# Tuning an antibody against a C1r-B Sushi domain

The target is a Sushi domain from mouse complement C1r-B, a subcomponent of the complex that starts the classical complement pathway. The site spans several strands and their neighboring loops, with a mix of polar, charged and hydrophobic side chains.

Target sequence: KNCGQPQSLSNGDFRYITTKGVTTYEASIQYHCHEPYYKMLTRAGSSESMRGIYTCTAQGIWKNEEEGEKMPRCLP

Starting antibody Fv: VH: QVQLVQSGAEVKKPGSSVKVSCKASGYNFRVYDYHWVRQAPGQGLEWMGEIALLNGETDYNQRFKGRVTITADESTSTAYMELSSLRSEDTAVYYCARVNENLGLGLAIWGQGTLVTVSS VL: DIVMTQTPLSLSVTPGQPASISCRSSQSLVDKDGFNLLHWYLQKPGQSPQLLITEASNRASGVPDRFSGSGSGTDFTLKISRVEAEDVGVYYCMQNFESPYTFGQGTKLEIK

Modelled complex:
Amino acid sequence: KNCGQPQSLSNGDFRYITTKGVTTYEASIQYHCHEPYYKMLTRAGSSESMRGIYTCTAQGIWKNEEEGEKMPRCLP
Amino acid sequence: QVQLVQSGAEVKKPGSSVKVSCKASGYNFRVYDYHWVRQAPGQGLEWMGEIALLNGETDYNQRFKGRVTITADESTSTAYMELSSLRSEDTAVYYCARVNENLGLGLAIWGQGTLVTVSS
Amino acid sequence: DIVMTQTPLSLSVTPGQPASISCRSSQSLVDKDGFNLLHWYLQKPGQSPQLLITEASNRASGVPDRFSGSGSGTDFTLKISRVEAEDVGVYYCMQNFESPYTFGQGTKLEIK
């Protein structure tokens, strides 16, 4: 199962946190915003340690534990 | 409980090989990179190499010139480091370590270390 | 190979006083995404190394807030705001920007 290239993030980017270039099942990436000007939109009570972290599921979908399939947003 | 447990101390003769094991428990073994770091008595830390299980790739410190081989067995959640053609200067404590999880790429989980003594 | 140079190599501190350890790399450790791939470890006597700071400034889980990391590029600093007896040991910086990954020589911290 391959989730493919992570979607582009406006005013941000991503990095691989498991193995560089690997987008298959259980691989993880981390989206991050272009600091200091842009910050990731967060919800009250959200986990800081999982913020922006998406893992490739068995269904071939990038998914965050708290936001599900929704892309993060980077705002000024 | 997340941990790495290494095999016991070994005494080896020059010219032989040693294979140290590093058993992971408490988490999904295959999604992390495993590193080997050694420390000669009274000395600093020296990185030997790593294995990335998701793609099976290894990376070795060229100082060891092909004497080091790092492998893993997913069925037993165990990583291995083999050092061949042992010399007295290979006497050291050998550590396995796992890459961090969320907030950075540091080596967050370390095994207890395995003393390998090379003497005639 | 990237050379990591720590100063001082030995440090003797009165309990309750601050301590500062410098780490300089022979080239920039900033990756394409802006992260500094520099990490700090403490090895207490008779123990395995333990991660203190990842990516220059992020404290690892369970590390007291008296430890802080700063710096970017080639110059990095680990600070302990108030040294306690349990902080005794050898501190290492490490880069994983470029293989082979390398450590500084270590800084031994002792209580005066």
């Amino acid at each position: 199962k391959n989730c493919g290239q992570p979607q582009s993030l406006s005013n941000g980017d991503f990095r691989y946190i498991t193995t560089k270039g690997v987008t298959t099942y259980e691989a993880s990436i981390q989206y991050h915003c272009h600091e200091p000007y842009y910050k990731m939109l967060t919800r009250a009570g959200s986990s800081e340690s999982m913020r922006g972290i998406y893992t490739c599921t068995a269904q071939g979908i990038w998914k965050n534990e708290e936001e599900g399939e929704k892309m993060p947003r980077c705002l000024p | 409980q997340v941990q790495l447990v290494q095999s016991g101390a070994e005494v080896k003769k020059p010219g032989s090989s040693v294979k140290v094991s590093c058993k992971a428990s408490g988490y999904n073994f295959r999604v992390y990179d495993y590193h080997w770091v050694r420390q000669a008595p009274g000395q600093g830390l020296e990185w030997m190499g790593e294995i990335a299980l998701l793609n099976g790739e290894t990376d070795y410190n060229q100082r060891f010139k092909g004497r080091v081989t790092i492998t893993a067995d997913e069925s037993t959640s165990t990583a291995y480091m083999e050092l061949s053609s042992l010399r007295s200067e290979d006497t050291a404590v050998y550590y396995c370590a796992r890459v961090n999880e969320n907030l950075g790429l540091g080596l967050a989980i370390w095994g207890q270390g395995t003393l390998v003594t090379v003497s005639s | 190979d990237i050379v990591m140079t720590q100063t001082p190599l030995s440090l003797s501190v009165t309990p309750g006083q601050p301590a500062s350890i410098s780490c300089r790399s022979s080239q920039s450790l900033v990756d394409k995404d802006g992260f500094n791939l520099l990490h700090w470890y403490l090895q207490k006597p008779g123990q395995s190394p333990q991660l203190l700071i990842t990516e220059a400034s992020n404290r690892a889980s369970g590390v007291p807030d008296r430890f802080s990391g700063s710096g970017s590029g080639t110059d990095f600093t680990l600070k302990i705001s108030r040294v306690e007896a349990e902080d005794v040991g050898v501190y290492y910086c490490m880069q994983n920007f470029e293989s082979p990954y390398t450590f500084g020589q270590g800084t031994k911290l002792e209580i005066k």

Every structure here is computed, and every binding outcome is inferred from those models rather than measured. Antibody residues are marked HC (heavy chain) or LC (light chain), and unmarked residues belong to the target. Numbering runs sequentially along each chain, not by an antibody scheme. Each step edits the current lead, the best design so far, and is compared with it.

## Step 1: What happens with HC L to T at position 54 and G to E at position 104?

HC L54 rests against the target's T19, V22 and A27, while HC G104 grazes R15. The pair is predicted to impair binding, so the starting design stays. The variant has no reliable pose, leaving it unclear whether lost hydrophobic surface or added bulk and charge is responsible.

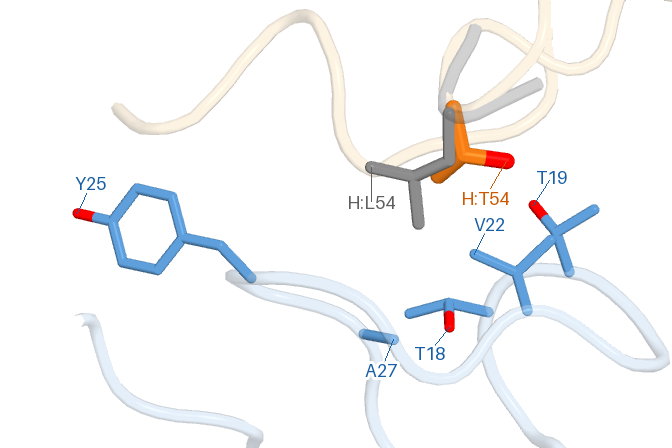
HC L to T at position 54, overlaid on the earlier pose, with the old side chain gray, the new one orange and target residues including T19, V22 and A27 blue. Here and below, any dashes link polar atoms that lie close in one sampled model; the text follows the consensus of the predictions, so the two can differ.

## Step 2: How about HC R to T at position 30 and L to M at position 54?

HC R30 forms a salt bridge with E26 and a hydrogen bond to the Y25 backbone. HC L54 touches T19, V22 and A27. These swaps are predicted to improve binding, and both enter the current lead.

The pose shifts. HC T30 has no steady contact, HC M54 lies against V22, and HC N55 leaves it. Meanwhile, the HC V31 backbone gains hydrogen bonds with T19, and HC N28 settles against E26. The new seating may outweigh the lost salt bridge, though neither swap can be credited alone.

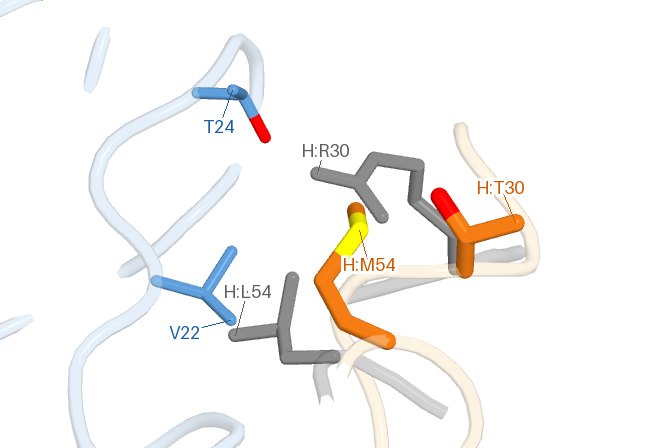
HC R to T at position 30 and L to M at position 54 near target V22 and T24, with the old binder overlaid on the new pose.

## Step 3: What do HC Y to F at position 27 and M to Y at position 54 do?

HC Y27 only brushes E26, and HC M54 contacts V22. The combination is predicted to impair binding sharply and is dropped. One swap removes a hydroxyl and the other adds a ring, but without a dependable pose, contacts cannot explain the loss.

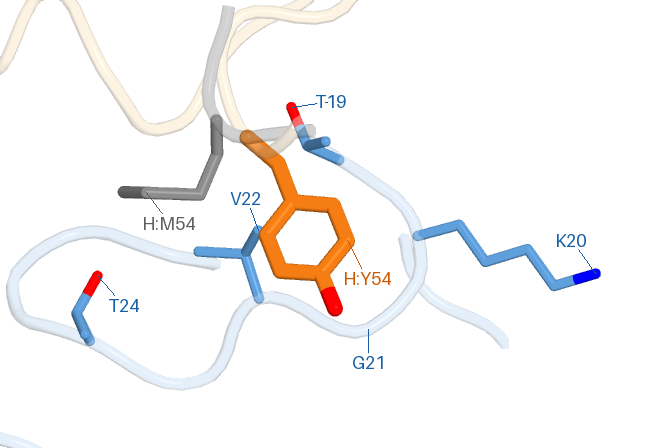
HC M to Y at position 54 beside target T19, K20, G21, V22 and T24.

## Step 4: What follows from HC V to K at position 31 and E to N at position 101?

HC V31, in CDR-H1, nestles among T18, V22, E26 and A27 while its backbone bonds with T19. HC E101, in CDR-H3, skims I17, S28 and I53. Together the swaps are predicted to impair binding, and the current lead stands.

HC K31 still touches T18 and E26 but loses V22, A27 and the T19 bonds. HC N101 makes only glancing contacts, and HC Y32 comes off T18. A long, charged lysine may fit poorly where compact valine sits.

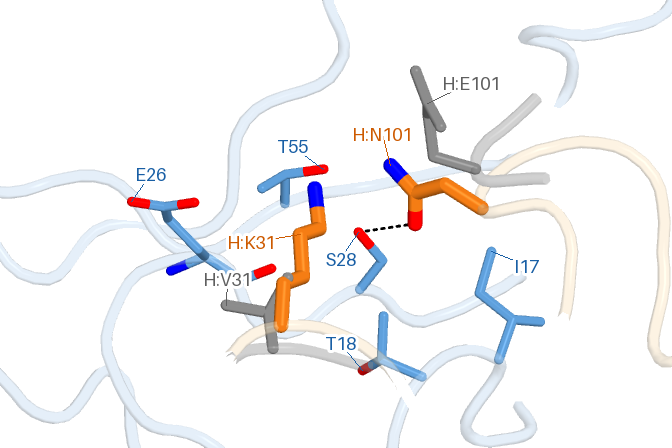
HC V to K at position 31 and E to N at position 101 near target I17, T18, E26 and S28, with the old binder overlaid on the new pose.

## Step 5: How do HC N to L at position 102 and L to V at position 103 fare?

In CDR-H3, HC N102 leans on M50, and HC L103 lightly touches I17 and I53. This pair is predicted to impair binding greatly, so neither swap is kept. Leucine might seem a natural partner for methionine, but no trustworthy pose emerges to show what goes amiss.

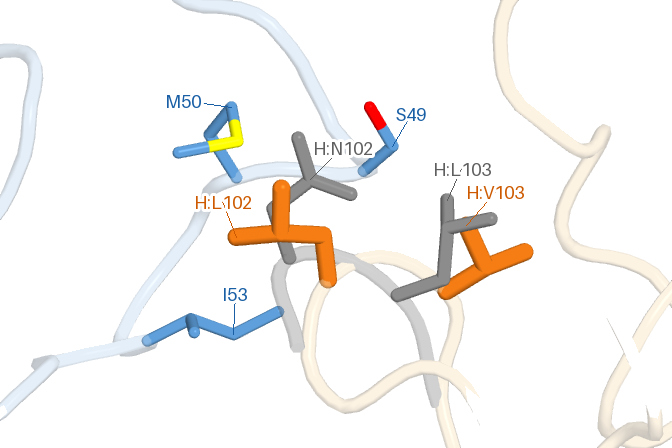
HC N to L at position 102 and L to V at position 103, overlaid on the earlier pose near target S49, M50 and I53.

## Step 6: What about HC N to P at position 102 and G to N at position 104?

HC N102 contacts M50, while HC G104 just reaches R15 and I17. The swaps are predicted to impair binding severely and are discarded. The pose is uncertain. Proline restricts the backbone and glycine is unusually flexible, so either replacement could distort the loop.

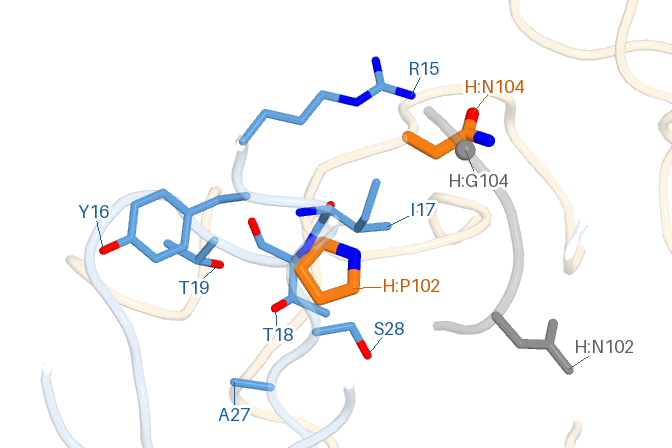
HC N to P at position 102 and G to N at position 104, overlaid on the earlier pose near target R15, I17, T19 and S28.

## Step 7: What does HC Y to K at position 32 do?

HC Y32 lies against T18. This single swap is predicted to impair binding by a wide margin, so tyrosine stays. The variant cannot be placed reliably, but a flexible, charged chain is probably a poor substitute for the ring's broad surface.

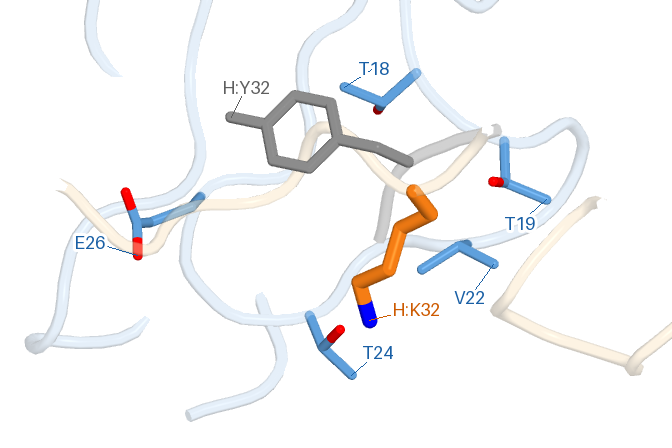
HC Y to K at position 32, overlaid on the earlier pose near target T18, T19 and E26.

## Step 8: And HC V to W at position 31?

HC V31 fills the space among T18, V22, E26 and A27, its backbone bonded to T19. Tryptophan is predicted to impair binding heavily and is not kept. No convincing pose results. The large ring likely overfills this space, keeping the two backbones apart.

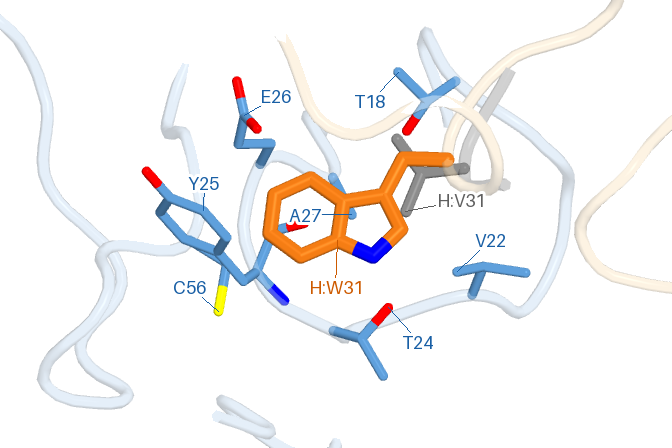
HC V to W at position 31, overlaid on the earlier pose near target T18, V22, E26 and A27.

## Step 9: What does HC E to N at position 101 do alone?

HC E101 makes only faint contact with I17, S28 and I53. The swap is predicted to improve binding greatly and joins the current lead.

HC N101 hydrogen-bonds to the E26 backbone, and its own backbone bonds to S28. Elsewhere, the HC D33 backbone gains a bond to T19, and LC F35 reaches Q30. Asparagine can donate a hydrogen bond that glutamate cannot, and removing a negative charge near E26 may also help. This points to lysine as the liability in step 4.

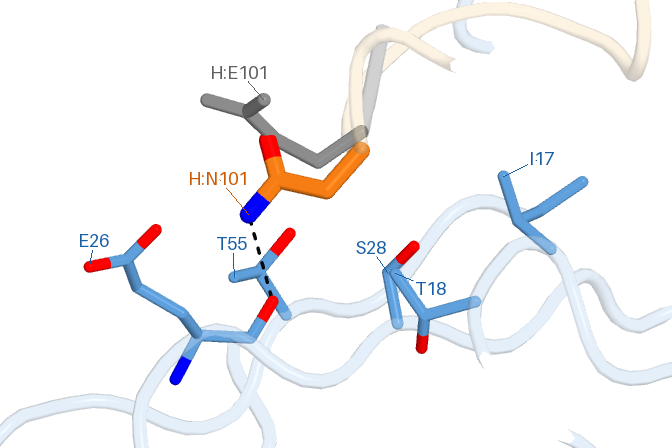
HC E to N at position 101 among target I17, T18, E26, S28 and T55.

## Step 10: What comes of HC T to Q at position 30 and LC D to E at position 33?

HC T30 grazes T19, while LC D33 touches and hydrogen-bonds to the target's H32. Lengthening both is predicted to impair binding, leaving the current lead unchanged.

HC Q30 still only grazes T19. LC E33 touches H32 without the hydrogen bond, and HC D33 loses its backbone bond to T19. Aspartate's shorter reach may suit the histidine better, though the swaps are not tested separately.

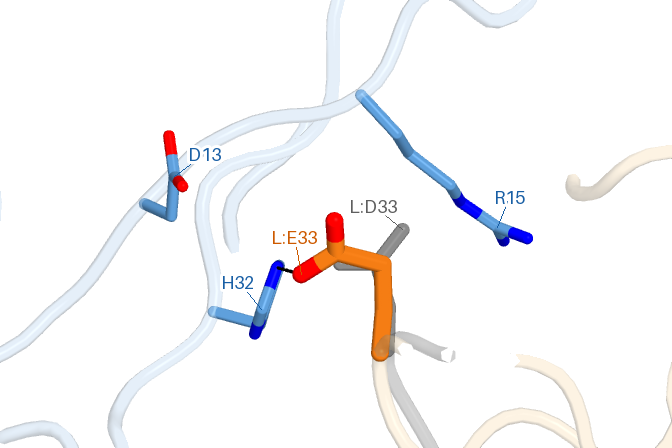
LC D to E at position 33 near target D13, R15 and H32.

## Step 11: How about HC Y to R at position 27 and N to D at position 101?

HC Y27 now rests on Y25, and HC N101 bonds with E26 and S28. The pair is predicted to impair binding steeply and is set aside. There is no reliable pose. Aspartate would remove the side-chain donor and restore negative charge near E26, but arginine may contribute too.

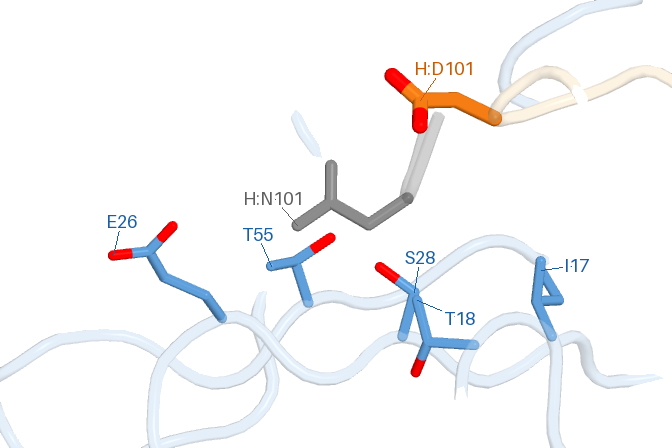
HC N to D at position 101 near target I17, E26 and S28.

## Step 12: What happens with HC Y to S at position 27 and M to Y at position 54?

HC Y27 contacts Y25, and HC M54 contacts V22. This combination is predicted to improve binding, and both swaps carry forward.

HC S27 merely brushes E26, while HC Y54 keeps the V22 contact, so the contacts offer no clear explanation. The same tyrosine appears in step 3 with the opposite outcome, suggesting that the partner swap or the surrounding sequence matters.

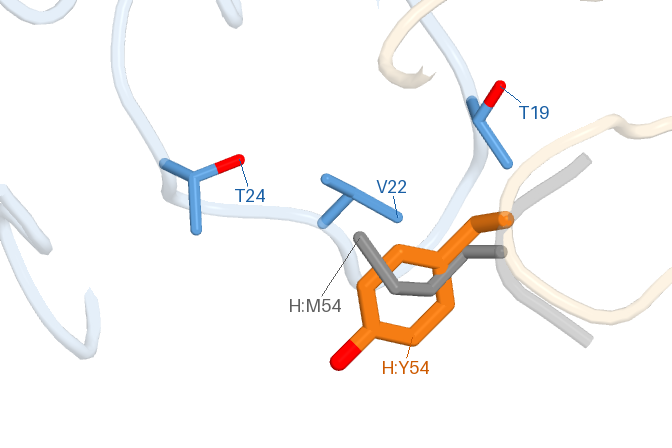
HC M to Y at position 54 beside target T19, V22 and T24.

## Step 13: What does HC L to A at position 53 change?

HC L53, in CDR-H2, has no lasting contact with the target. Trimming it is predicted to improve binding, and alanine enters the current lead. HC A53 makes no steady contact either, but HC V31 gains one with T24. The effect is probably indirect, with less bulk letting the neighboring loop settle.

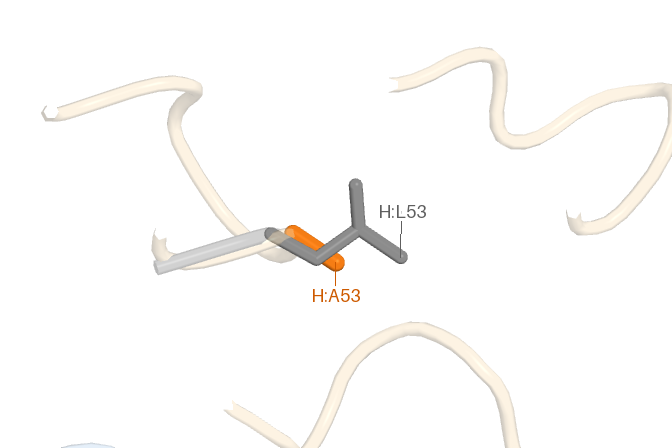
HC L to A at position 53, with no target residue close enough to draw.

## Step 14: And LC R to T at position 59?

LC R59, in CDR-L2, skims S49. The swap is predicted to leave binding about the same and is not adopted. LC T59 skims S49 too, suggesting that this peripheral side chain contributes little.

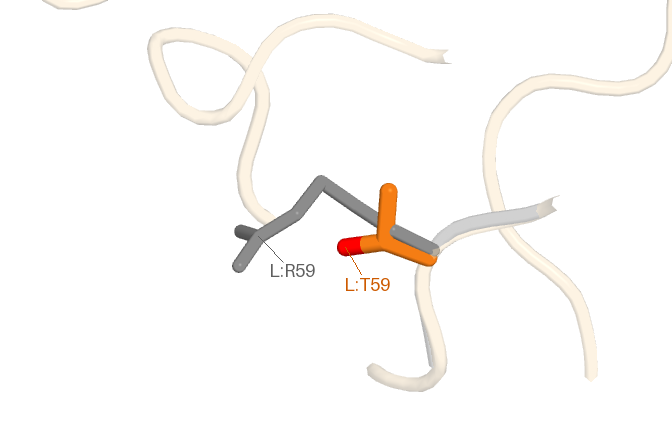
LC R to T at position 59, with no target residue near enough to show.

## Step 15: How do HC Y to R at position 32 and N to W at position 102 fare?

HC Y32 lies on T18, hydrogen-bonds to E26 and bonds through its backbone to T19. HC N102 now only brushes M50 and I53. The swaps are predicted to impair binding sharply, so the current lead holds.

HC R32 keeps the T19 bond and forms a salt bridge with E26, but leaves T18. HC W102 touches T55 and bonds through its backbone to R51, while HC D33 loses its backbone bond to T19. The new contacts apparently fail to offset losses around T18 and T19, though either swap could be responsible.

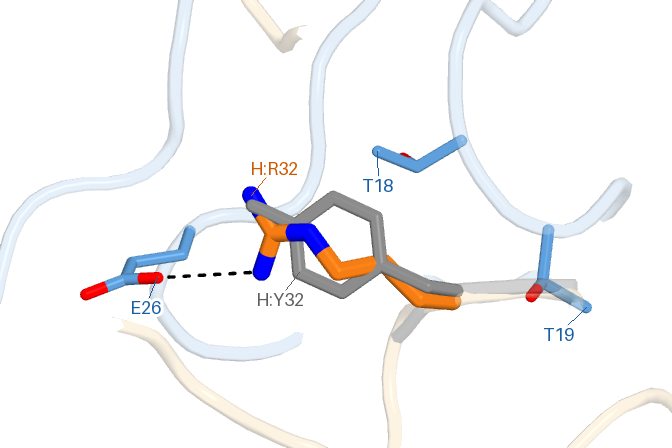
HC Y to R at position 32 beside target T18, T19 and E26.

## Step 16: What about HC T to S at position 30 and V to T at position 31?

HC T30 grazes T19 and V22. HC V31 contacts T18, V22, T24, E26 and A27 and bonds with T19. Predicted binding is essentially unchanged, and neither swap is kept.

HC S30 has no steady contact. HC T31 retains the T19 bonds and trades V22 and T24 for a hydrogen bond to the Y25 backbone, while HC N28 and HC Y32 lose bonds to Y25 and T19, respectively. Threonine's valine-like shape probably preserves the fit.

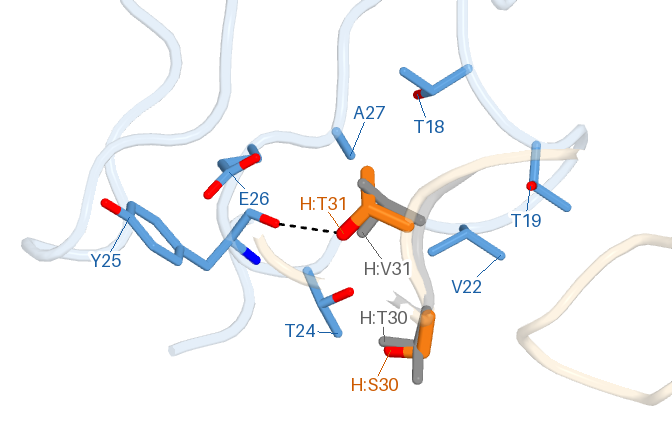
HC T to S at position 30 and V to T at position 31 near target T18, T19, Y25 and E26.

## Step 17: What follows from HC N to L at position 28 and L to H at position 103?

HC N28 hydrogen-bonds to the Y25 backbone, touches E26 and bonds to it through its own backbone. HC L103 skims I17, S49 and I53. This pair is predicted to impair binding and is dropped.

HC L28 keeps the E26 contacts and touches Y25 without bonding to it, while HC H103 has no steady contact. HC N101 gains a bond to S28, but HC V31 loses V22 and T24, and HC Y32 loses its T19 bond. Removing the amide may loosen CDR-H1, although histidine's share is unknown.

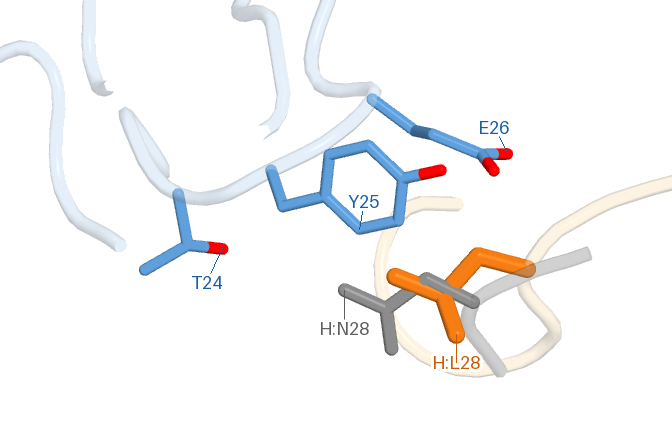
HC N to L at position 28 beside target T24, Y25 and E26.

## The best design

The design from step 13 ranks highest, with a confidently modelled interface and far better predicted binding than the start. Its swaps are all in HC: Y to S at position 27, R to T at position 30, L to A at position 53, L to Y at position 54 and E to N at position 101.

Final sequence: VH: QVQLVQSGAEVKKPGSSVKVSCKASGSNFTVYDYHWVRQAPGQGLEWMGEIAAYNGETDYNQRFKGRVTITADESTSTAYMELSSLRSEDTAVYYCARVNNNLGLGLAIWGQGTLVTVSS VL: DIVMTQTPLSLSVTPGQPASISCRSSQSLVDKDGFNLLHWYLQKPGQSPQLLITEASNRASGVPDRFSGSGSGTDFTLKISRVEAEDVGVYYCMQNFESPYTFGQGTKLEIK

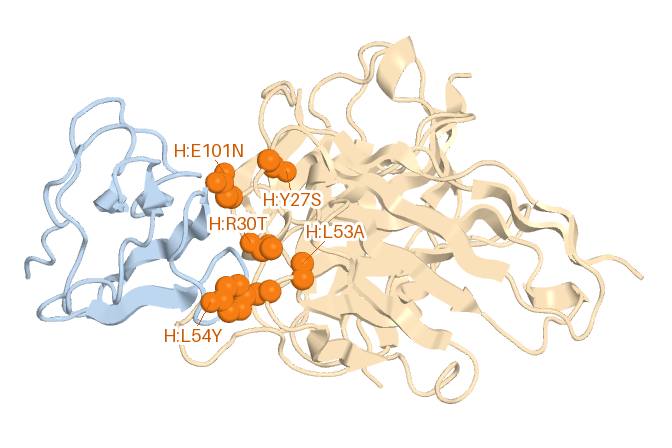
The whole final complex, with the target pale blue, the binder pale orange and side chains that differ from the start as orange spheres.

## What this target wants

The predictions favor a close, hydrogen-bonded fit along the target's T18, T19 and Y25 through S28. That means compact valine or threonine at HC 31, tyrosine at HC 32 and neutral asparagine at HC 101. HC N28 and HC D33 add bonds along the same surface. Nearby, small alanine is preferred to leucine at HC 53, and methionine or tyrosine at HC 54 can cover V22, depending on context.

In the final model, HC V99 and HC L105 cover I17, LC F35 lies across R15, Q30 and H32, LC E55 pairs with R15, and LC N58 touches S49, though none of these is varied. LC D33 bonds to H32 despite the like charge of nearby D13.

The predictions disfavor lysine or tryptophan at HC 31, lysine at HC 32 and acidic side chains at HC 101. Every variant altering HC 102 to 104 also ranks lower, although each carries two swaps. Salt bridges to E26 are a poor guide here: predicted binding improves in a variant that loses one and falls in a variant that gains one.